Side-chain preferences of a nanobody modelled against an Actinomadura DUF600 protein

A loop tryptophan, lying beside a run of β-strands, was the landmark of the site studied on the target, a DUF600 domain-containing protein from Actinomadura (possibly one domain of it). All structures and binding outcomes here were predicted, and none rests on an affinity measurement.

Target sequence: MTDPEFDAEASTAALTAVGEAIVGNAEYQDGWAALSLVATFGGGTESMFGYVYFDDGSWEARTPKGWDVLDGLGALREAMAVPGEPGWKACLLQLRRADLRLGIDVEYDDAERWKVRPDDLERSVERLRPA

Starting nanobody sequence: QVQLQESGGGLVQAGSSLRLACAATGSVDSNYNLGWYRQAPGKQRGMVAIIYSDGSIDYADSVKGRFTISRDNAKNTVYLQMNSLKPEDTATYYCHAELYPDTPVFVLNIVYWGQGTQVTVSS

Computed backbone of the complex, before any changes:
């Protein structure tokens, strides 16, 4: 929680719904130790991509099936809205299987803050790994 | 920067036809699956039609035989021809692009959603 003027109760409820949508998603059934998701809003087209991380240090690109996670992030963004202010442009979600605490970071200025660069792929993906 | 731009929505009478188009720009290419989802007031967003990168097509049961999806890879545009429209087809129609590669070794799985175009079918 970073801004005292947003609706903290609605934001907590929306973030909880996002976490439930992630855990229930068919793409996140087995074998992963951690995951990251990056979503963008506010540019006319919404987007999401993500990765799963395994105990041996390897990773795979993995993004939820369906719309529930992205739709839930949209609801979170609305719950965090401050009248007269632009909403955040991107977010990073991180989750570790061991504790199931969903972390979120939001970015108001740089929609490409968490972009994965094909010419620096390994470092880009590792930057998104939950600590 | 990917953009999905929908067009072709409107208000029509039952039995009419409409053709939706979604032009994709940026890094979207022939490896992407393209499709249409819709959401009526008070309903969850649901799949209408998807055309996969290999050319295969899925339709929702409620639109089979009435709707046809097609794509023009040269223009990165997906179309939805909607015939015999019913009031039940009233919804916001969202363009969808996804890169879900056939193999797990692809370096990027990503989805995009457009802002939607309204289709209203009156009796």
């Amino acid at each position: 929680m970073t801004d005292p003027e947003f609706d903290a109760e609605a934001s907590t409820a929306a973030l909880t719904a996002v976490g439930e949508a992630i855990v229930g998603n068919a793409e996140y059934q087995d074998g992963w130790a951690a995951l990251s998701l990056v979503a963008t809003f506010g540019g006319g087209t919404e987007s999401m991509f993500g990765y799963v991380y395994f105990d041996d240090g390897s990773w795979e690109a993995r993004t939820p099936k369906g719309w529930d996670v992205l739709d839930g992030l949209g609801a979170l963004r609305e719950a965090m809205a401050v009248p007269g202010e632009p909403g955040w442009k991107a977010c990073l979600l991180q989750l570790r299987r061991a504790d199931l605490r969903l972390g979120i970071d939001v970015e108001y200025d740089d929609a490409e803050r968490w972009k994965v660069r094909p010419d620096d792929l390994e470092r880009s993906v590792e930057r998104l790994r939950p600590a | 920067q990917v953009q999905l731009q929908e067009s072709g929505g409107g208000l029509v009478q039952a039995g009419s036809s409409l053709r939706l188009a979604c032009a994709a720009t940026g890094s979207v290419d022939s490896n992407y699956n393209l499709g249409w989802y819709r959401q009526a007031p008070g309903k969850q967003r649901g799949m209408v039609a998807i055309i996969y990168s290999d050319g295969s097509i899925d339709y929702a049961d409620s639109v089979k035989g009435r709707f046809t999806i097609s794509r023009d890879n040269a223009k990165n545009t997906v179309y939805l021809q909607m015939n015999s429209l019913k009031p039940e087809d009233t919804a916001t129609y969202y363009c969808h692009a996804e890169l879900y590669p056939d193999t797990p070794v692809f370096v990027l799985n990503i989805v995009y959603w457009g802002q939607g175009t309204q289709v209203t079918v009156s009796s």

Residues are numbered sequentially along each chain, without an antibody numbering scheme. In the starting model, the nanobody's framework residues Tyr37, Arg45 and Trp113 lay against the target's Trp67. Its Val111, in the third hypervariable loop (CDR3), and Trp113 formed backbone hydrogen bonds with the target's Met48 and Glu46, respectively. All substitutions were in the nanobody, and each variant was built from, and compared with, the best design so far.

The first variant combined Pro104→Gln, Leu108→Gly, Ile110→Val and Tyr112→Phe in CDR3. Pro104 had grazed the target's Glu60, Leu108 and Ile110 had rested on its Phe49, and Tyr112 on its Thr45 and Ser47. Predicted affinity was far lower, and no reliable binding mode emerged. Thinning the hydrophobic cover of Phe49 may have contributed.

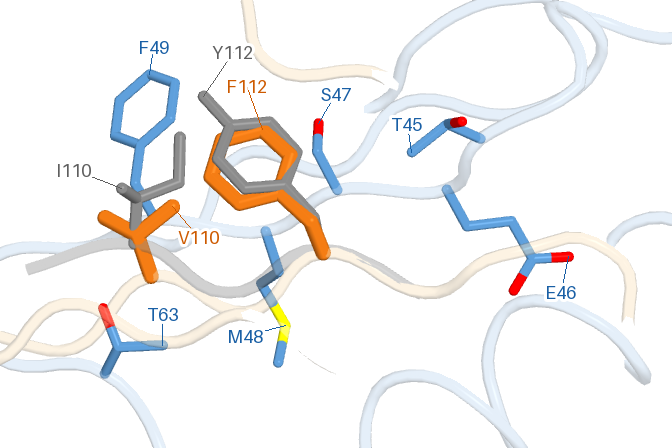
Ile110→Val and Tyr112→Phe, superposed on the earlier pose near the target's Thr45, Ser47 and Phe49, with old side chains gray, new ones orange and target residues blue. These views use one predicted model apiece and draw its polar contacts as dashes; the discussion ignores those that don't recur across predictions.

Tyr100→Ser was paired with Tyr112→Asn. Tyr100 had no stable partner, whereas Tyr112 covered the target's Thr45 and Ser47. The result was a much poorer predicted binder that could not be placed with confidence. A small amide probably could not replace the ring's broad contact with the strand, although Ser100 may also have mattered.

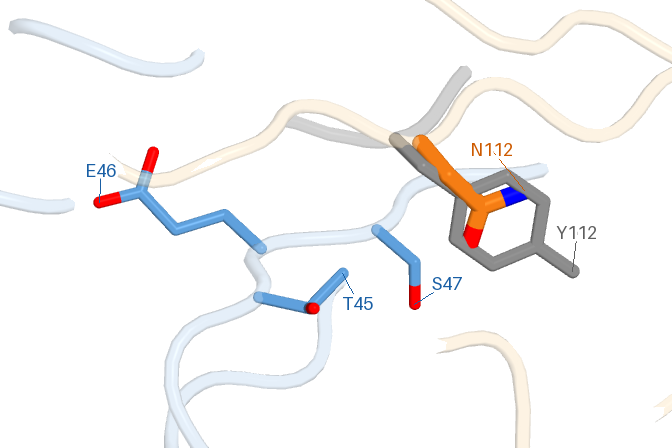
Tyr112→Asn beside the target's Thr45, Glu46 and Ser47.

Tyr100→Arg and Asn109→Asp replaced a tyrosine without lasting contacts and an asparagine that made a backbone hydrogen bond with the target's Thr63. The pair was predicted to be beneficial and was carried forward. Asp109 fitted against the target's Ala61, Arg62 and Thr63, hydrogen bonding to the threonine's backbone and side chain, while Val111 lost contact with Thr63. A short polar group plausibly suited this loop, but Arg100, though still without a partner, could have shared in the gain.

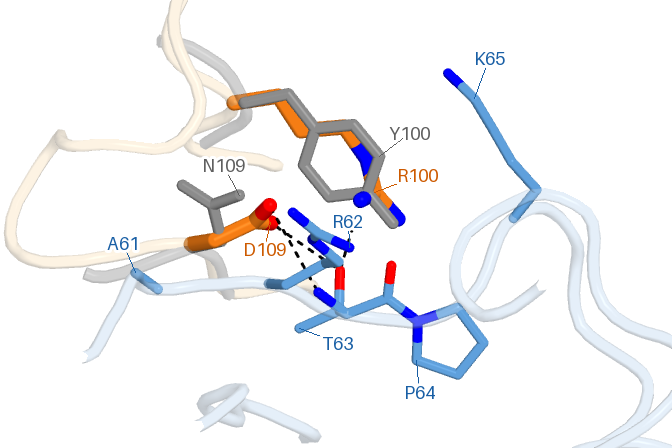
Asn109→Asp and Tyr100→Arg with the target's Ala61 to Lys65.

Pro104→Lys, Val107→Phe, Leu108→Ile and Asp109→Trp were made together. The first three positions had lightly touched the target around Ala61, and Asp109 had been bonded to its Thr63. This variant scored far below the best design so far and yielded no dependable pose. Tryptophan may have been too bulky for the aspartate's niche, among other possible causes.

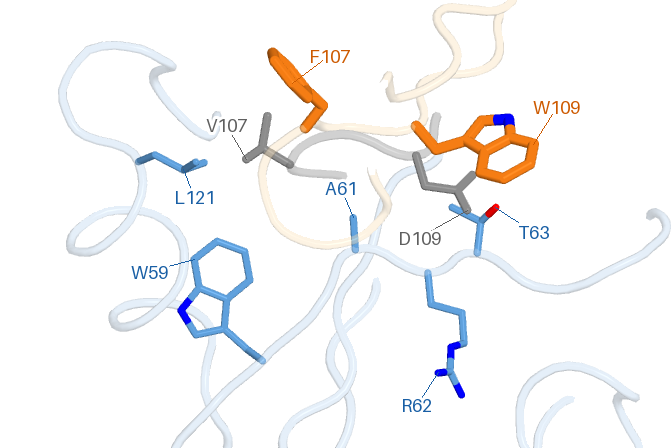
Asp109→Trp and Val107→Phe near the target's Trp59, Ala61, Arg62, Thr63 and Leu121.

Tyr52→Lys, at a CDR2 position without target contacts, accompanied Val107→Pro, where valine only brushed the target's Tyr51 and Ala61. Predicted affinity was higher, and both substitutions were kept. Pro107 settled against the target's Trp59 and Leu121 and made a backbone hydrogen bond to Tyr51. Proline rings pack well on aromatic side chains and stiffen loops, which may explain the gain, though a role for the noncontacting Lys52 was not excluded.

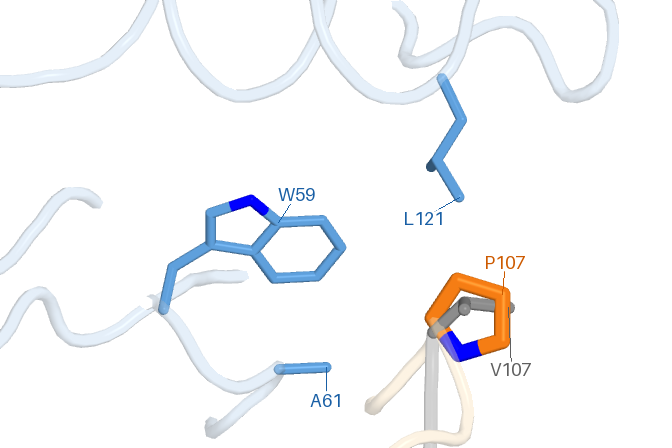
Val107→Pro with the target's Trp59, Ala61 and Leu121.

Asp102→Asn and Thr103→Ser altered CDR3 residues that had no persistent contact with the target. They were predicted to be neutral and were not retained. Neither new side chain found a partner, and the loss of a backbone hydrogen bond between the nanobody's Arg45 and the target's Trp67 carried no evident cost.

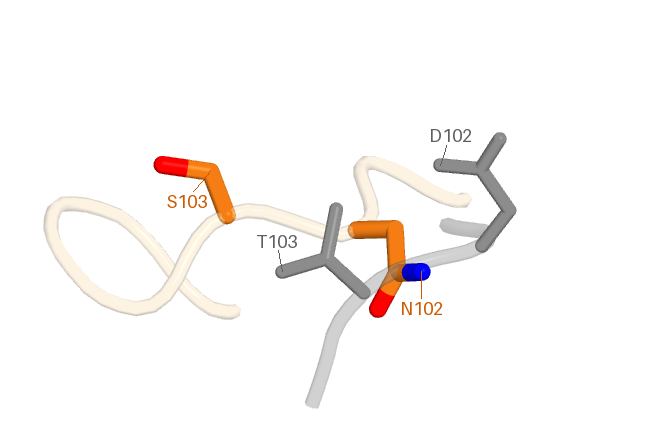
Asp102→Asn and Thr103→Ser, with no target residue close enough to show.

Asp102→Asn was also combined with Ile57→Thr in CDR2, another position outside the interface. The variant scored about level with the best design so far, which remained in place. Both side chains stayed unengaged, probably explaining the indifference.

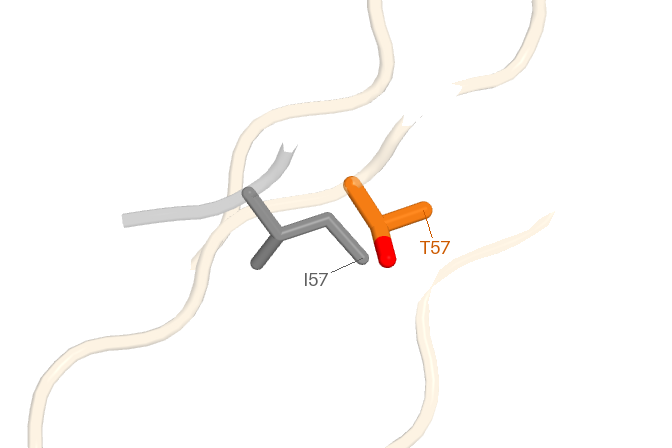
Ile57→Thr, with no target residue in range.

Asp109→Tyr and Ile110→Phe put aromatic rings in place of the residues bonded to the target's Thr63 and resting on its Phe49. They were predicted to be severely damaging. Phe110 still met Phe49, and Tyr109 touched Ala61 and Thr63, but the Thr63 hydrogen bond and the Arg62 contact were gone. A bond from the nanobody's Gln3 to the backbone of the target's Gly43 also disappeared. Added bulk apparently could not make up for lost polar interactions.

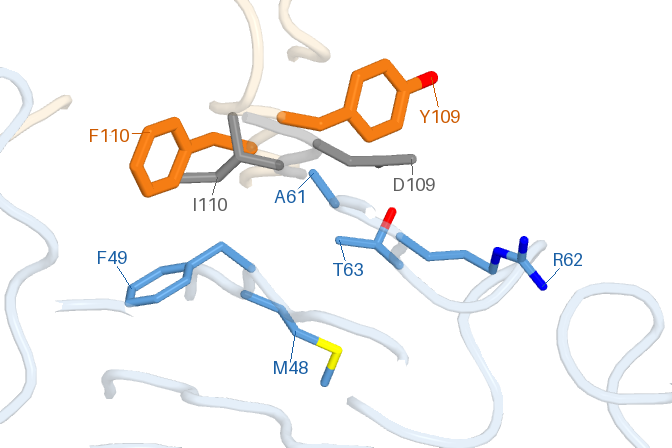
Asp109→Tyr and Ile110→Phe near the target's Met48, Phe49 and Ala61 to Thr63.

Val28→Ile in CDR1 was tried with Asp102→Asn, neither original residue having engaged the target. The pair was predicted to be tolerated without benefit and was set aside. As expected for conservative substitutions outside an interface, neither added a contact.

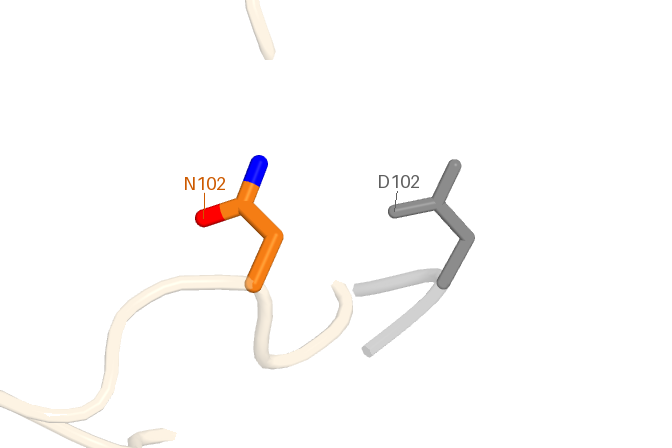
Asp102→Asn, with the earlier nanobody superposed on the new pose and no target residue in range.

Pro107→Ile and Val111→Ile changed the residues lying against the target's Trp59 and Leu121 and against its Met48, respectively. This was a poorer predicted binder. Ile111 preserved the backbone pairing and packing with Met48, while Ile107 kept Tyr51 and Leu121 but lost Trp59. Removal of the proline was therefore the likelier cause.

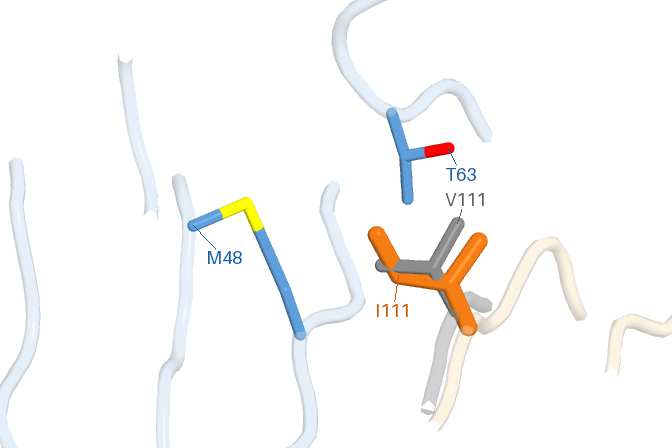
Val111→Ile beside the target's Met48 and Thr63.

Another variant carried Arg100→Tyr, Asp109→Ser, Ile110→Pro and Tyr112→Arg. By this stage Arg100, like Asp109, hydrogen bonded to the target's Thr63, while Ile110 covered its Phe49 and Tyr112 its Thr45 and Ser47. The set was predicted to be strongly deleterious, leaving no credible pose. Proline lacks an amide hydrogen and fits strands poorly, so it may have disturbed the adjacent backbone pairing, but all four substitutions affected contact residues.

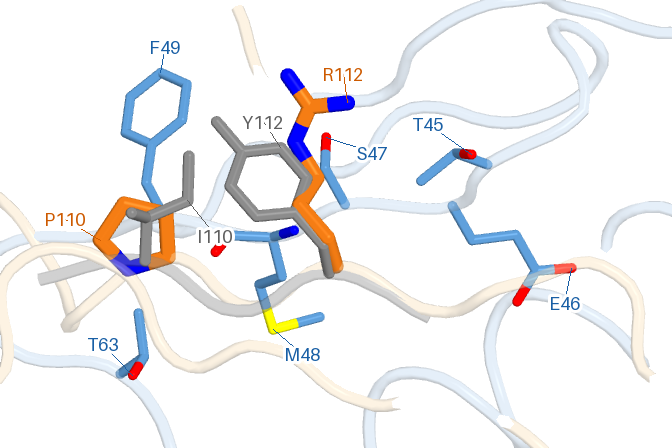
Tyr112→Arg and Ile110→Pro, superposed on the earlier pose along the target's Thr45 to Phe49.

Leu99→Tyr and Asp102→Asn involved CDR3 positions with no steady hold on the target. Predicted affinity was essentially unchanged, and the variant was not adopted. Even the larger tyrosine gained no contact.

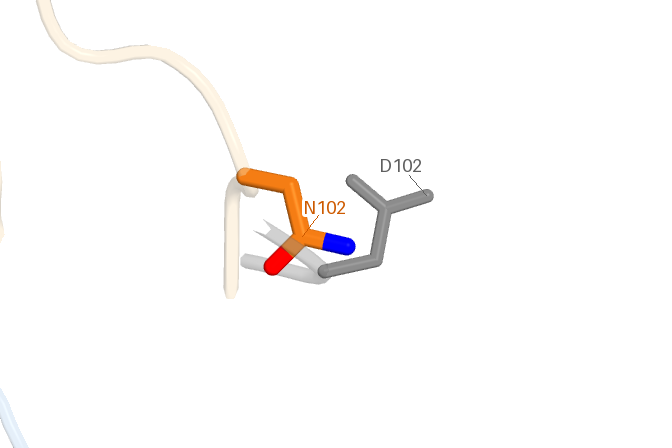
Asp102→Asn, without any target residue near enough to draw.

Ile57→Thr, outside the interface, was paired with Asp109→Asn, reversing the earlier substitution against the target's Ala61 to Thr63. The pair was predicted to be neutral, so Asp109 stayed. Asn109 packed on the same residues and bonded to the backbone and side chain of Thr63, although Arg100 lost its own bond there. Shape and hydrogen bonding thus seemed more important at position 109 than charge, and the earlier gain may have owed something to Arg100.

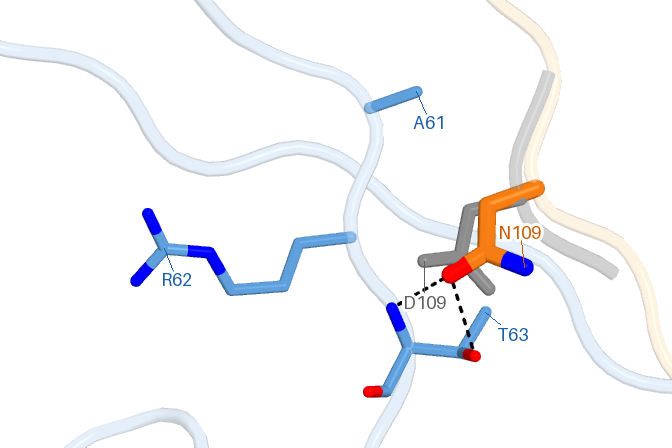
Asp109→Asn with the target's Ala61, Arg62 and Thr63.

Asp29→Asn in CDR1 joined Leu99→Tyr, Pro101→Ser and Asp102→Asn, all at positions lacking stable target contacts. The combination was predicted to be advantageous and became the best design so far. Asn102 now lay against the target's Glu60 and Ala61 and bonded to the Ala61 backbone, Ser101 grazed Ala61, and Arg100 exchanged Thr63 for a salt bridge with the target's Glu27. Since Tyr99 and Asn102 together had been neutral, the gain presumably required Ser101, Asn29 or both. Removing the proline may have freed the loop to bring an uncharged Asn102 alongside the acidic Glu60.

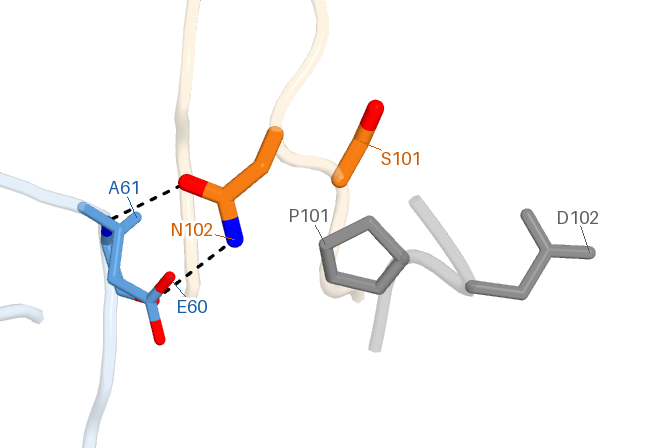
Asp102→Asn and Pro101→Ser by the target's Glu60 and Ala61, with the earlier nanobody superposed on the new pose.

Pro104→Thr, Val105→Ile, Leu108→Val and Val111→Phe were introduced together. Pro104 and Val105 had skimmed the target's Leu121, Leu108 had brushed its Phe49, Tyr51 and Ala61, and Val111 had paired with its Met48. The variant was a far poorer predicted binder, with no trustworthy pose. Phenylalanine may have crowded the strand pairing, or the other substitutions may have reshaped the loop.

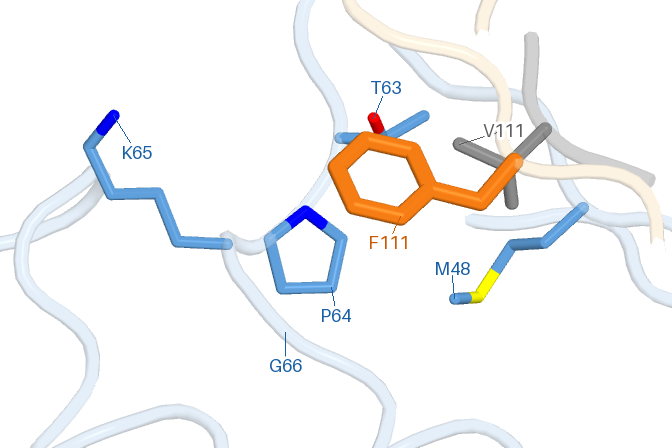
Val111→Phe, superposed on the earlier pose near the target's Met48 and Thr63 to Gly66.

Pro104→Ile, Leu108→Pro, Asp109→Thr and Val111→Ile replaced residues that lightly touched the target's Leu121 and Phe49, and others bonded to its Thr63 and Met48. Predicted affinity was much lower, and the complex could not be modelled reliably. Because Ile111 had previously kept its contacts, an altered loop backbone or the loss of Asp109 seemed more likely to be responsible.

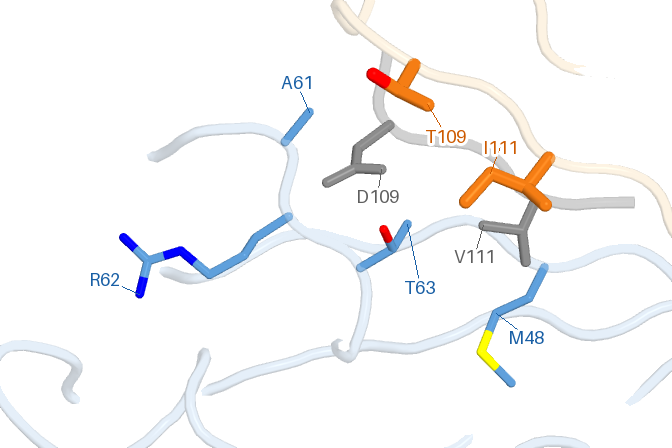
Asp109→Thr and Val111→Ile near the target's Met48 and Ala61 to Thr63.

Arg100→Glu and Val105→Met changed the partner of the target's Glu27 and a residue at the fringe of its Pro118 and Leu121. The variant scored below the best design so far and was discarded. The salt bridge vanished, Asn102 lost contact with Glu60, and Met105 only grazed Leu121. Repulsion between Glu100 and the target's glutamates was a plausible cause, although the methionine was not tested alone.

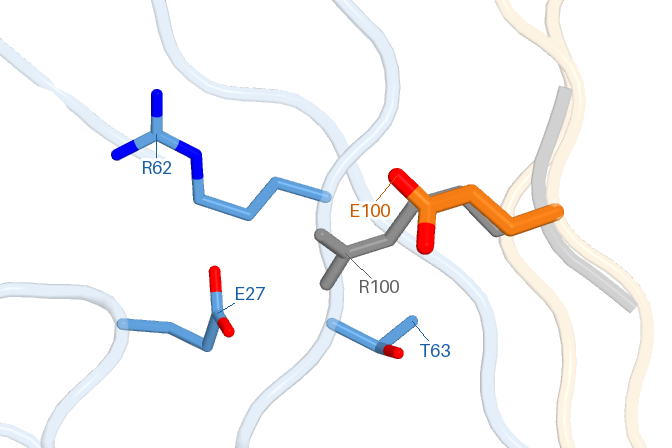
Arg100→Glu with the target's Glu27, Arg62 and Thr63.

The best design overall carried Asp29→Asn, Tyr52→Lys, Leu99→Tyr, Tyr100→Arg, Pro101→Ser, Asp102→Asn, Val107→Pro and Asn109→Asp. It was a far better predicted binder than the starting nanobody, and its interface was modelled with confidence.

Final nanobody sequence: QVQLQESGGGLVQAGSSLRLACAATGSVNSNYNLGWYRQAPGKQRGMVAIIKSDGSIDYADSVKGRFTISRDNAKNTVYLQMNSLKPEDTATYYCHAEYRSNTPVFPLDIVYWGQGTQVTVSS

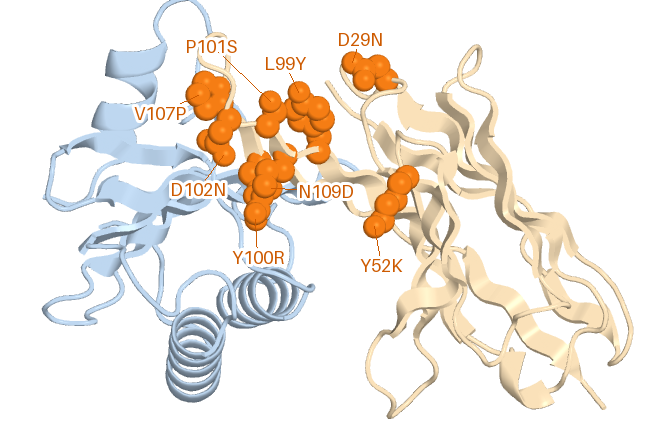
The final complex, with the target pale blue, the nanobody pale orange and side chains that differ from the start as orange spheres.

Overall, the predictions favored a nanobody that paired its backbone with the target's Glu46 and Met48 through Trp113 and Val111, while its unaltered framework enclosed the target's Trp67. Along that strand they favored Ile110 on the target's Phe49 and Tyr112 over its Thr45 and Ser47. Further along CDR3, the preferred pattern was a short hydrogen-bonding Asp or Asn at 109 for the target's Thr63, proline at 107 against its Trp59 and Leu121, and Phe106 on its Pro118 and Leu121. Facing the target's Glu27 and Glu60, it was a positive Arg100 and a neutral Asn102, accompanied by Ser101.

The predictions disfavored aromatic bulk at 109, an acid at 100, and combinations that replaced Pro104 and Leu108 or removed Tyr112. Because substitutions were always made in groups, these preferences remained inferences about individual residues.